User: The target is a STAS/SEC14 domain-containing protein from Pontibacter: MKLHSDGLCELEYDAATDILTARWLQSKTSTLAELSYTMQVLLDTIRNYDIKRLLIDAHEDVEGVSDVEYVDLNVEFAKKLVQTRLQKIARLGNPNHNRENFIEALAEDLLAQPTTLVAFQNFTDERSAIQWLLHD

The starting binder is this nanobody: QVQLVQSGGGLVQAGGSLRLSCAASVRLTFIIRIGWYRQAPGKQRELVADIGLLGGTKYADSGKGRFTISRDNAKNTVYLQMNRLKPEDTAVYYCHAKGVFEPGDDAWGQGTQVTVSS

Folding the sequences together gives this model.
């Protein structure tokens, strides 16, 4: 079931597995404000539908923001995600090595905090990510 | 590109306290981990404590329970509070930071001597 679709992200929910899939689309013209808004829509969707399992498909690069903007955006997003009722987050990474290194370090720091209850893992293929999301 | 300026340190009696400071040239959100290593004469440099960009802390066993690392994002500065100091804590203390964007890019402070007399 498609819950949201814009030029930046598609949100699809599978009720049989309780998995929300957020697919980020390649965009060369998106702004920081547009990306921030779409990320807020994702957060609101997670809260409103009480989502427990999230697949983030970020294999497409987001070229509309600088690396500084990317860091600020993802730090704020990560802080808000761990305040939801999510149990597991699987992520499909992208080819930008510096940004992937940052995401891995951000996740490591977040997971090291004793208040973090969600599990997170990066993957290179969707089938492995879905299998991990469904295991307890 | 990250520059680290250390302050604090010096001579203290056993049982005393010192506070080390490390100021970074960039916002702390662009530093994955920042903290202290120490090196005593004839020994290898060892981790003492560090803190991540979201506040996650790690402590070496040698100082656990006596040392506290903290950060002040407004001042781009991290602090190491060292309590109940022992002569075995005598070493040069180096601030170390790992930056967000350059793989293998480490920055080291100039070092500060901590001497704990018996």
């Amino acid at each position: 079931m498609k819950l949201h679709s814009d030029g930046l992200c598609e949100l699809e929910y599978d009720a049989a597995t309780d998995i929300l899939t957020a697919r980020w689309l390649q965009s060369k013209t998106s702004t920081l404000a547009e990306l921030s808004y779409t990320m807020q829509v994702l957060l609101d969707t997670i809260r409103n539908y009480d989502i427990k399992r999230l697949l983030i498909d970020a294999h497409e690069d987001v070229e509309g923001v600088s690396d500084v903007e990317y860091v600020d955006l993802n730090v704020e997003f990560a802080k808000k995600l761990v305040q939801t009722r999510l149990q597991k987050i699987a992520r499909l990474g992208n080819p930008n090595h510096n940004r992937e290194n940052f995401i891995e370090a951000l996740a490591e720091d977040l997971l090291a905090q004793p208040t973090t209850l969600v599990a997170f893992q990066n993957f290179t293929d969707e089938r492995s990510a879905i299998q991990w999301l469904l295991h307890d | 590109q990250v520059q680290l300026v250390q302050s604090g340190g010096g001579l203290v009696q056993a049982g005393g306290s010192l506070r080390l400071s490390c100021a970074a040239s960039v916002r702390l959100t662009f530093i994955i981990r920042i903290g202290w290593y120490r090196q005593a004469p004839g020994k290898q440099r060892e981790l003492v404590a560090d803190i991540g960009l979201l506040g996650g802390t790690k402590y070496a066993d040698s100082g656990k329970g006596r040392f506290t690392i903290s950060r002040d994002n407004a001042k781009n500065t991290v602090y190491l509070q060292m309590n109940r100091l022992k002569p075995e804590d005598t070493a040069v203390y180096y601030c170390h930071a790992k930056g967000v964007f350059e793989p293998g890019d480490d920055a080291w402070g100039q070092g500060t001597q901590v001497t704990v007399s018996s």

How does it sit?

Expert: All structures and binding effects here are predictions, not measurements. Numbering is sequential along each chain, not an antibody scheme.

The nanobody lies against a helical face. In CDR1, Arg27 and Arg33 form salt bridges with target Asp72 and Asp109, while Phe30 and Ile32 make hydrophobic contacts. In CDR2, Leu53 and Leu54 rest on target Leu106, and the backbone hydrogen-bonds to Asp109. In CDR3, Val100 meets target Phe102, and Phe101 meets target Asp67 and Val71.

Each step makes substitutions in the template, the best binder so far.

User: Gly56 hydrogen-bonds to target Asp109 through its backbone. Is Gly56→Ala predicted to make the binder less effective?

Expert: No, more effective, and this becomes the template. Ala56 packs against Asp109, so its methyl group probably fills a small gap.

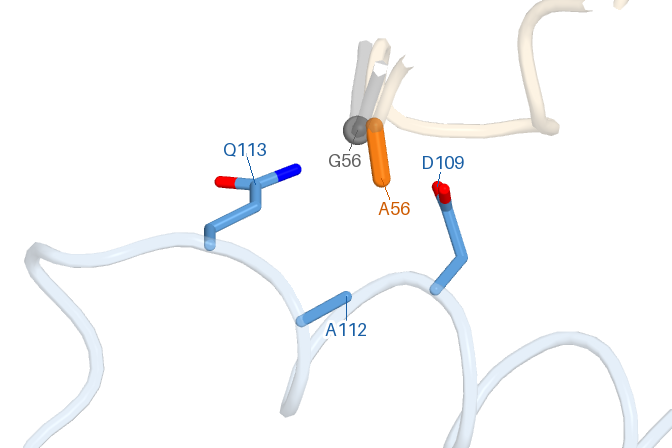
Gly56→Ala near target Asp109, Ala112 and Gln113, with old side chains gray, new ones orange and target residues blue. Here and below, any dashes link polar atoms that lie close in one sampled model; the description keeps to bonds found in a majority of the models.

User: Arg27 pairs with target Asp72, Gly52 grazes Asp109, and Leu54 contacts Lys79, Leu106, Asp109, Leu110 and Gln113. What do Arg27→Ser, Gly52→Val and Leu54→Ile do to predicted affinity?

Expert: They lower it sharply, so the template stays. No reliable binding arrangement emerges. Branched side chains may crowd CDR2, but the three effects cannot be separated.

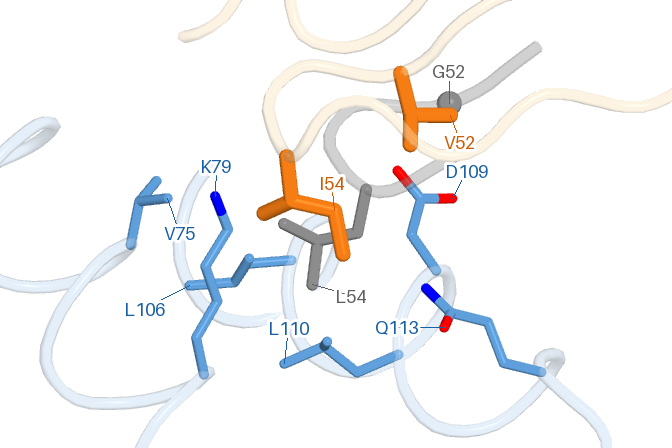
Leu54→Ile and Gly52→Val near target Lys79, Leu106, Asp109 and Leu110.

User: Thr29 grazes target Val71 and Asp72, Ile32 rests on Ala105, and Glu102 grazes Asn98. Is the predicted effect of Thr29→Asn, Ile32→Ala and Glu102→Asp positive, negative or null?

Expert: Positive, and all three carry forward. Asn29 packs against target Val71, Ala32 only brushes Ala105, and Asp102 has no stable partner. Binder Pro103 now meets target Asn101. The loops may settle better, though no single substitution can be credited.

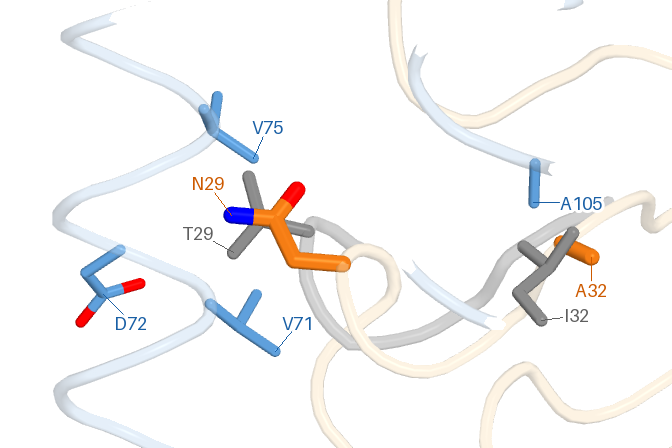
Thr29→Asn and Ile32→Ala near target Val71, Asp72 and Ala105.

User: Gly52 skims target Asp109, Gly55 hydrogen-bonds to it, and Val100 has packing and a backbone hydrogen bond with target Phe102. Do Gly52→Arg, Gly55→Asn and Val100→His enhance predicted affinity?

Expert: No, it is greatly diminished, and they are dropped. The binder has no dependable placement, perhaps because the larger side chains lack room.

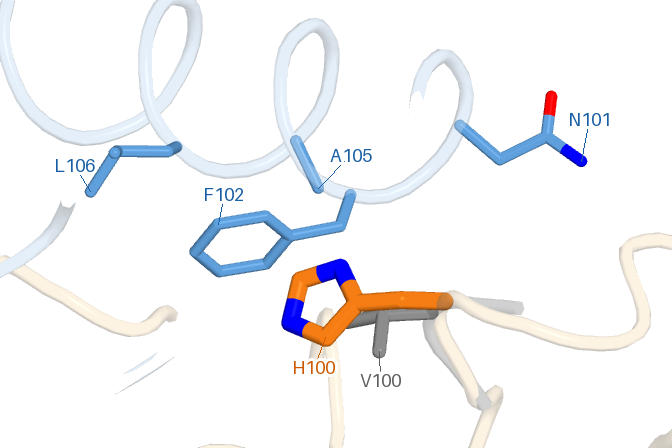
Val100→His, overlaid on the template's pose, near target Asn101, Phe102, Ala105 and Leu106.

User: Gly104, in CDR3, has no lasting target contact. Does Gly104→Ser make the modelled binder less effective?

Expert: No, more effective, so it joins the template. Ser104 has no lasting contact either, leaving the gain unexplained, though serine might restrain the loop.

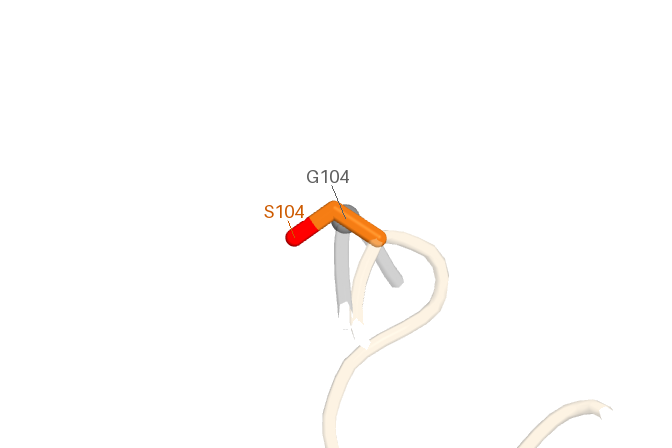
Gly104→Ser, with no target residue close enough to draw.

User: In this template, Ala56 hydrogen-bonds to target Asp109 and packs against it and Ala112. What does Ala56→Met do to predicted affinity?

Expert: It lowers it, so alanine stays. Met56 keeps the backbone bond and reaches target Ala112, Gln113 and Pro114, but stops packing on Asp109. Binder Phe101 also loses target Asn98. The long side chain seems to overshoot a small niche.

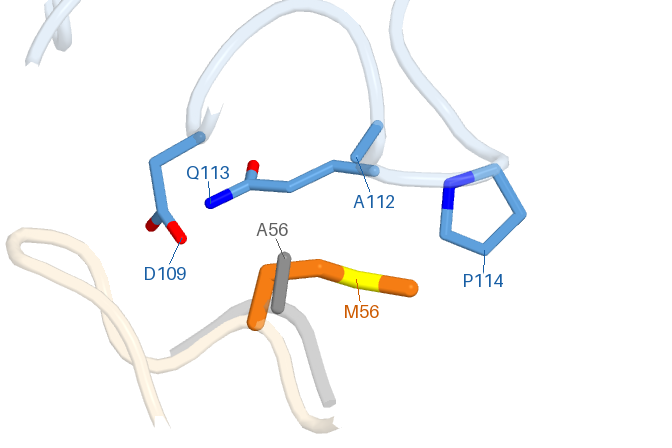
Ala56→Met near target Asp109, Ala112, Gln113 and Pro114.

User: Arg27 forms a salt bridge with target Asp72. Is the predicted effect of Arg27→His positive, negative or null?

Expert: Negative, so arginine remains. Histidine, shorter and mostly neutral, holds no target contact. Binder Phe101 and Pro103 also lose target Asn98 and Asn101, respectively, so the cost may involve CDR3.

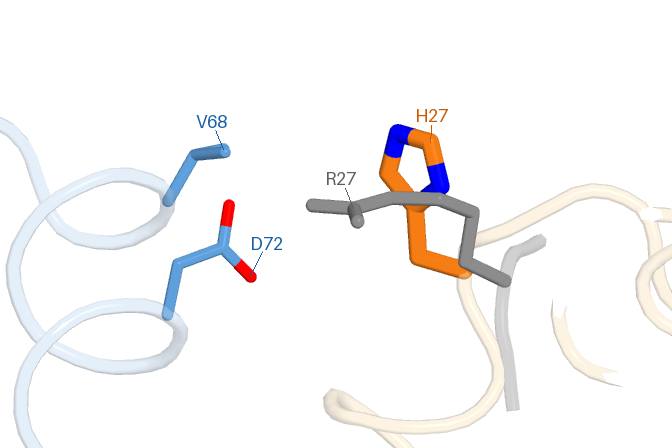
Arg27→His near target Val68 and Asp72.

User: Phe30 rests on target Val68 and Val71. Leu53 contacts target Phe102, Ala105 and Leu106, with a backbone bond to Asp109. Binder Asp106 has no stable partner. Do Phe30→Ser, Leu53→Ile and Asp106→Thr enhance predicted affinity?

Expert: Yes, and all three enter the template. Ser30 and Thr106 make no sustained contact. Ile53 packs against target Val75, Phe102, Leu106 and Asp109, and Leu54 gains packing on Asp109. Isoleucine may fit this largely hydrophobic patch better, but its contribution is not isolated.

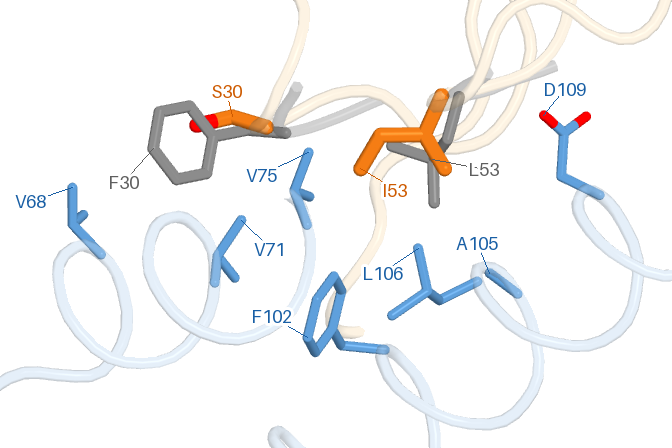
Leu53→Ile and Phe30→Ser near target Val68, Val71, Val75, Phe102 and Leu106.

User: Ala56 still bonds to target Asp109 and touches Ala112. Is Ala56→Gly expected to make binding less effective?

Expert: Yes, so the template is unchanged. The backbone bond survives, but the methyl's packing disappears. Binder Ile53 loses Asp109, while Leu54 picks up target Val75. This supports the idea that the methyl fills useful space.

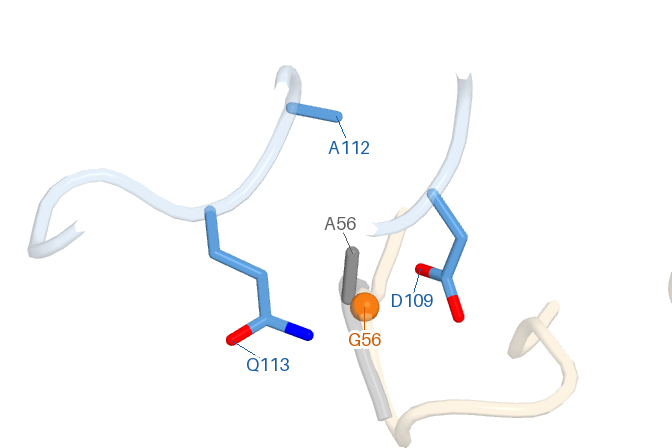
Ala56→Gly near target Asp109, Ala112 and Gln113.

User: Ile53 sits against target Val75, Phe102, Leu106 and Asp109. What does Ile53→Pro do to predicted affinity?

Expert: It lowers it sharply, and isoleucine stays. Pro53 retains only Asp109, and binder Pro103 loses target Asn101. Asn29 and Leu54 reach target Val75 and Ala78, respectively, without compensating. Proline probably leaves the hydrophobic patch uncovered and may distort the loop.

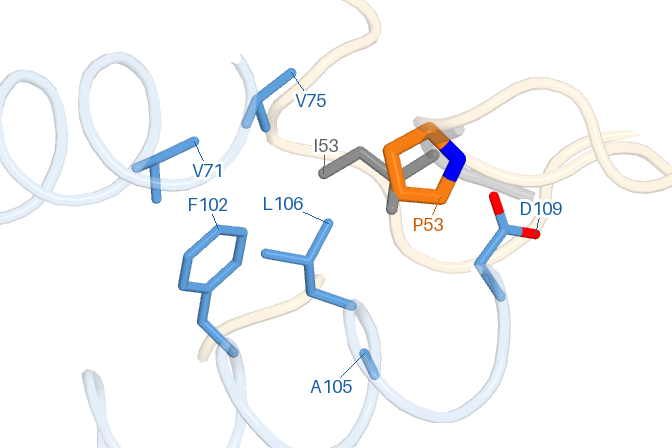
Ile53→Pro near target Val75, Phe102, Leu106 and Asp109.

User: Arg27 still pairs with target Asp72. Is the predicted effect of Arg27→Thr positive, negative or null?

Expert: About null, so the template stands. Thr27 has no stable partner. Asn29 gains target Val75 and Ile53 gains Ala105, while Ile53 and Leu54 lose packing on Asp109. The salt bridge appears dispensable here, so its loss alone may not explain the histidine result.

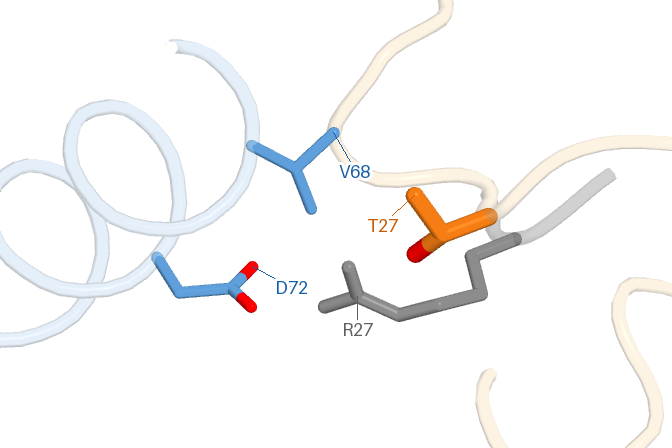
Arg27→Thr near target Val68 and Asp72.

User: Ile34, in CDR1, makes no persistent target contact. Does Ile34→Met enhance predicted affinity?

Expert: No, it is comparable, and the substitution is not kept. Met34 also stays off the target, so this hydrophobic exchange probably leaves the interface alone.

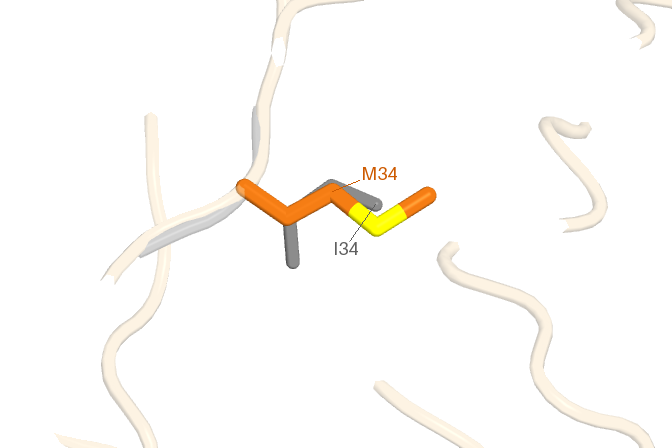
Ile34→Met, with no target residue within drawing range.

User: Leu54 contacts target Lys79, Leu106, Asp109, Leu110 and Gln113, Gly55 bonds to Asp109, and Val100 holds target Phe102. Are Leu54→Tyr, Gly55→Ser and Val100→Phe predicted to make binding less effective?

Expert: Yes, far less, and they are discarded. No convincing complex forms. Aromatic rings may be too bulky for these sites, though the cause cannot be pinned on one substitution.

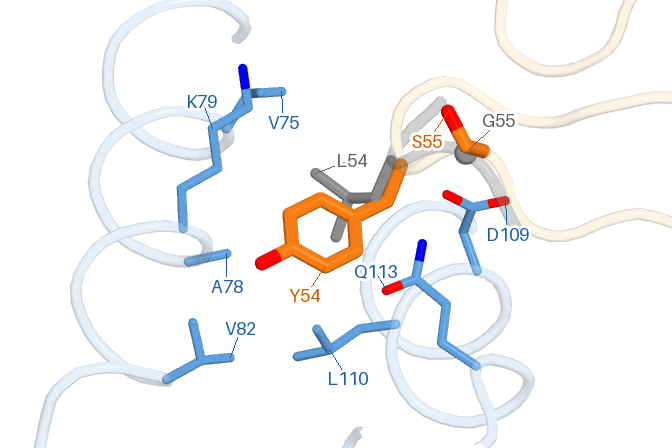
Leu54→Tyr and Gly55→Ser near target Lys79, Asp109, Leu110 and Gln113.

User: Lys58 and Gly99 have no stable partners, while Val100 bonds to and packs against target Phe102. What do Lys58→Arg, Gly99→Asn and Val100→Pro do to predicted affinity?

Expert: They lower it, so the template holds. Arg58 and Asn99 stay off the target, and Pro100 preserves both interactions. However, binder Phe101 trades target Asn98 for Arg99, and Asn29 loses a hydrogen bond the template makes to target Asp72. A reshaped CDR3 may shift the binder.

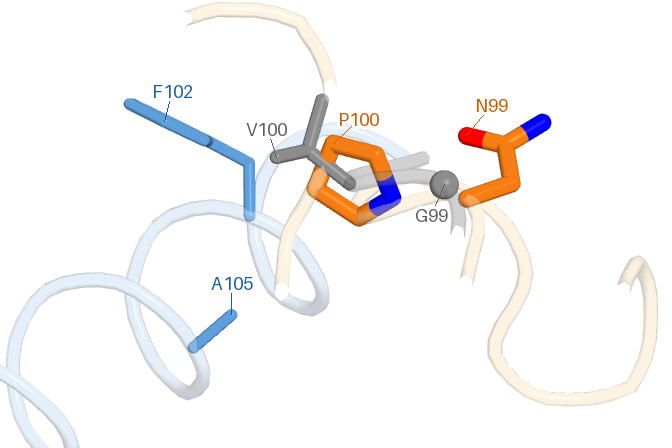
Val100→Pro and Gly99→Asn near target Phe102 and Ala105.

User: Gly52 only brushes target Asp109. Is the predicted effect of Gly52→Ile positive, negative or null?

Expert: Strongly negative, so glycine stays. The binder finds no reliable position, as with the variants containing valine or arginine here. This site probably lacks room for a sizeable side chain, or needs glycine's backbone freedom.

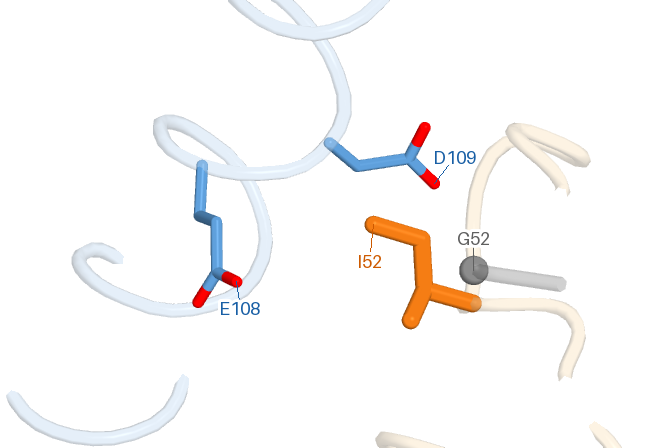
Gly52→Ile near target Glu108 and Asp109.

User: Ile53 covers target Val75, Phe102, Leu106 and Asp109, and Ala56 meets Asp109 and Ala112. Binder Phe101 packs against target Asp67, Val71, Asn98 and Phe102, with a backbone bond to Asn101. Do Ile53→Met, Ala56→Gln and Phe101→Ser enhance predicted affinity?

Expert: No, it falls steeply, and none is kept. Met53 contacts target Phe102, Ala105 and Leu106, while Gln56 keeps its backbone bond and reaches Ala112 and Gln113. Ser101 merely grazes target Asn98, and Val100 loses its backbone bond. Removing the aromatic ring is a plausible cause, but the other substitutions may contribute.

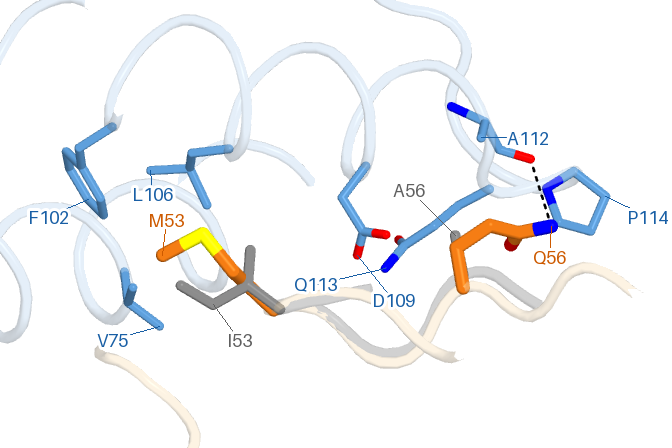
Ile53→Met and Ala56→Gln near target Val75, Phe102, Leu106, Asp109 and Ala112.

User: Gly55 hydrogen-bonds to target Asp109. Is Gly55→Asp expected to make binding less effective?

Expert: No, about equally effective, and the template stays. Asp55 keeps the bond, which uses the backbone, and its charge presumably points away from Asp109. The earlier losses involving this position may therefore stem from the accompanying substitutions.

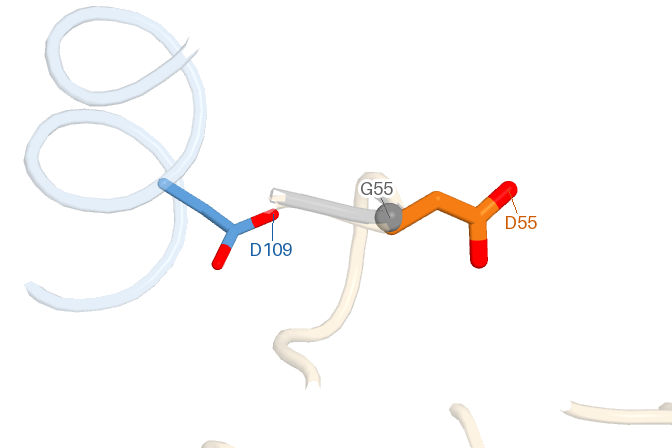
Gly55→Asp near target Asp109.

User: Binder Asp102 lightly touches target Asn101. What does Asp102→Ser do to predicted affinity?

Expert: It lowers it, so aspartate remains. Ser102 has no lasting contact, Asn29 loses its bond to target Asp72, and Phe101 loses target Asn98. Aspartate may help position the loops indirectly.

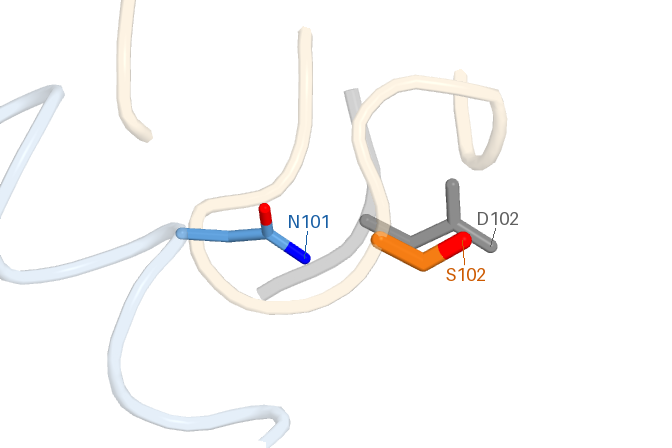
Binder Asp102→Ser near target Asn101.

User: Which design is best overall, and what does this target want?

Expert: The template from step eight, predicted to bind far better than the start: QVQLVQSGGGLVQAGGSLRLSCAASVRLNSIARIGWYRQAPGKQRELVADIGILGATKYADSGKGRFTISRDNAKNTVYLQMNRLKPEDTAVYYCHAKGVFDPSDTAWGQGTQVTVSS

It carries Thr29→Asn, Phe30→Ser, Ile32→Ala, Leu53→Ile, Gly56→Ala, Glu102→Asp, Gly104→Ser and Asp106→Thr, and its modelled interface is confident.

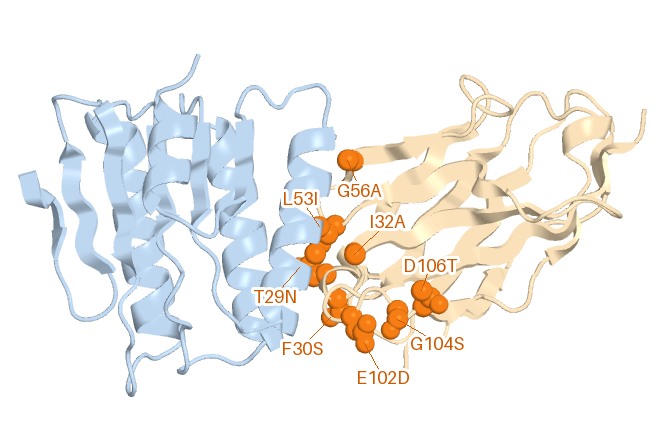
The final complex, with the target pale blue, the binder pale orange and side chains that differ from the start as orange spheres.

The predictions favor a compact CDR2 whose backbone at positions 54 to 56 hydrogen-bonds to target Asp109, alongside Arg33's salt bridge. They favor glycine at 52, alanine at 56, and aliphatic Ile53 and Leu54 over the patch around target Leu106.

In CDR3, the favored design sets Val100 and aromatic Phe101 against target Phe102, with Pro103 on target Asn101 and with Asp102 and Ser104 apparently helping indirectly. Arg27 and Asn29 engage target Asp72, although threonine is tolerated at 27, as is aspartate at 55.

The predictions argue against bulk at 52, proline at 53, glycine or a long side chain at 56, histidine at 27 and serine at 102. Replacing Leu54, Val100 or Phe101 also looks risky, though that evidence comes only from combined substitutions.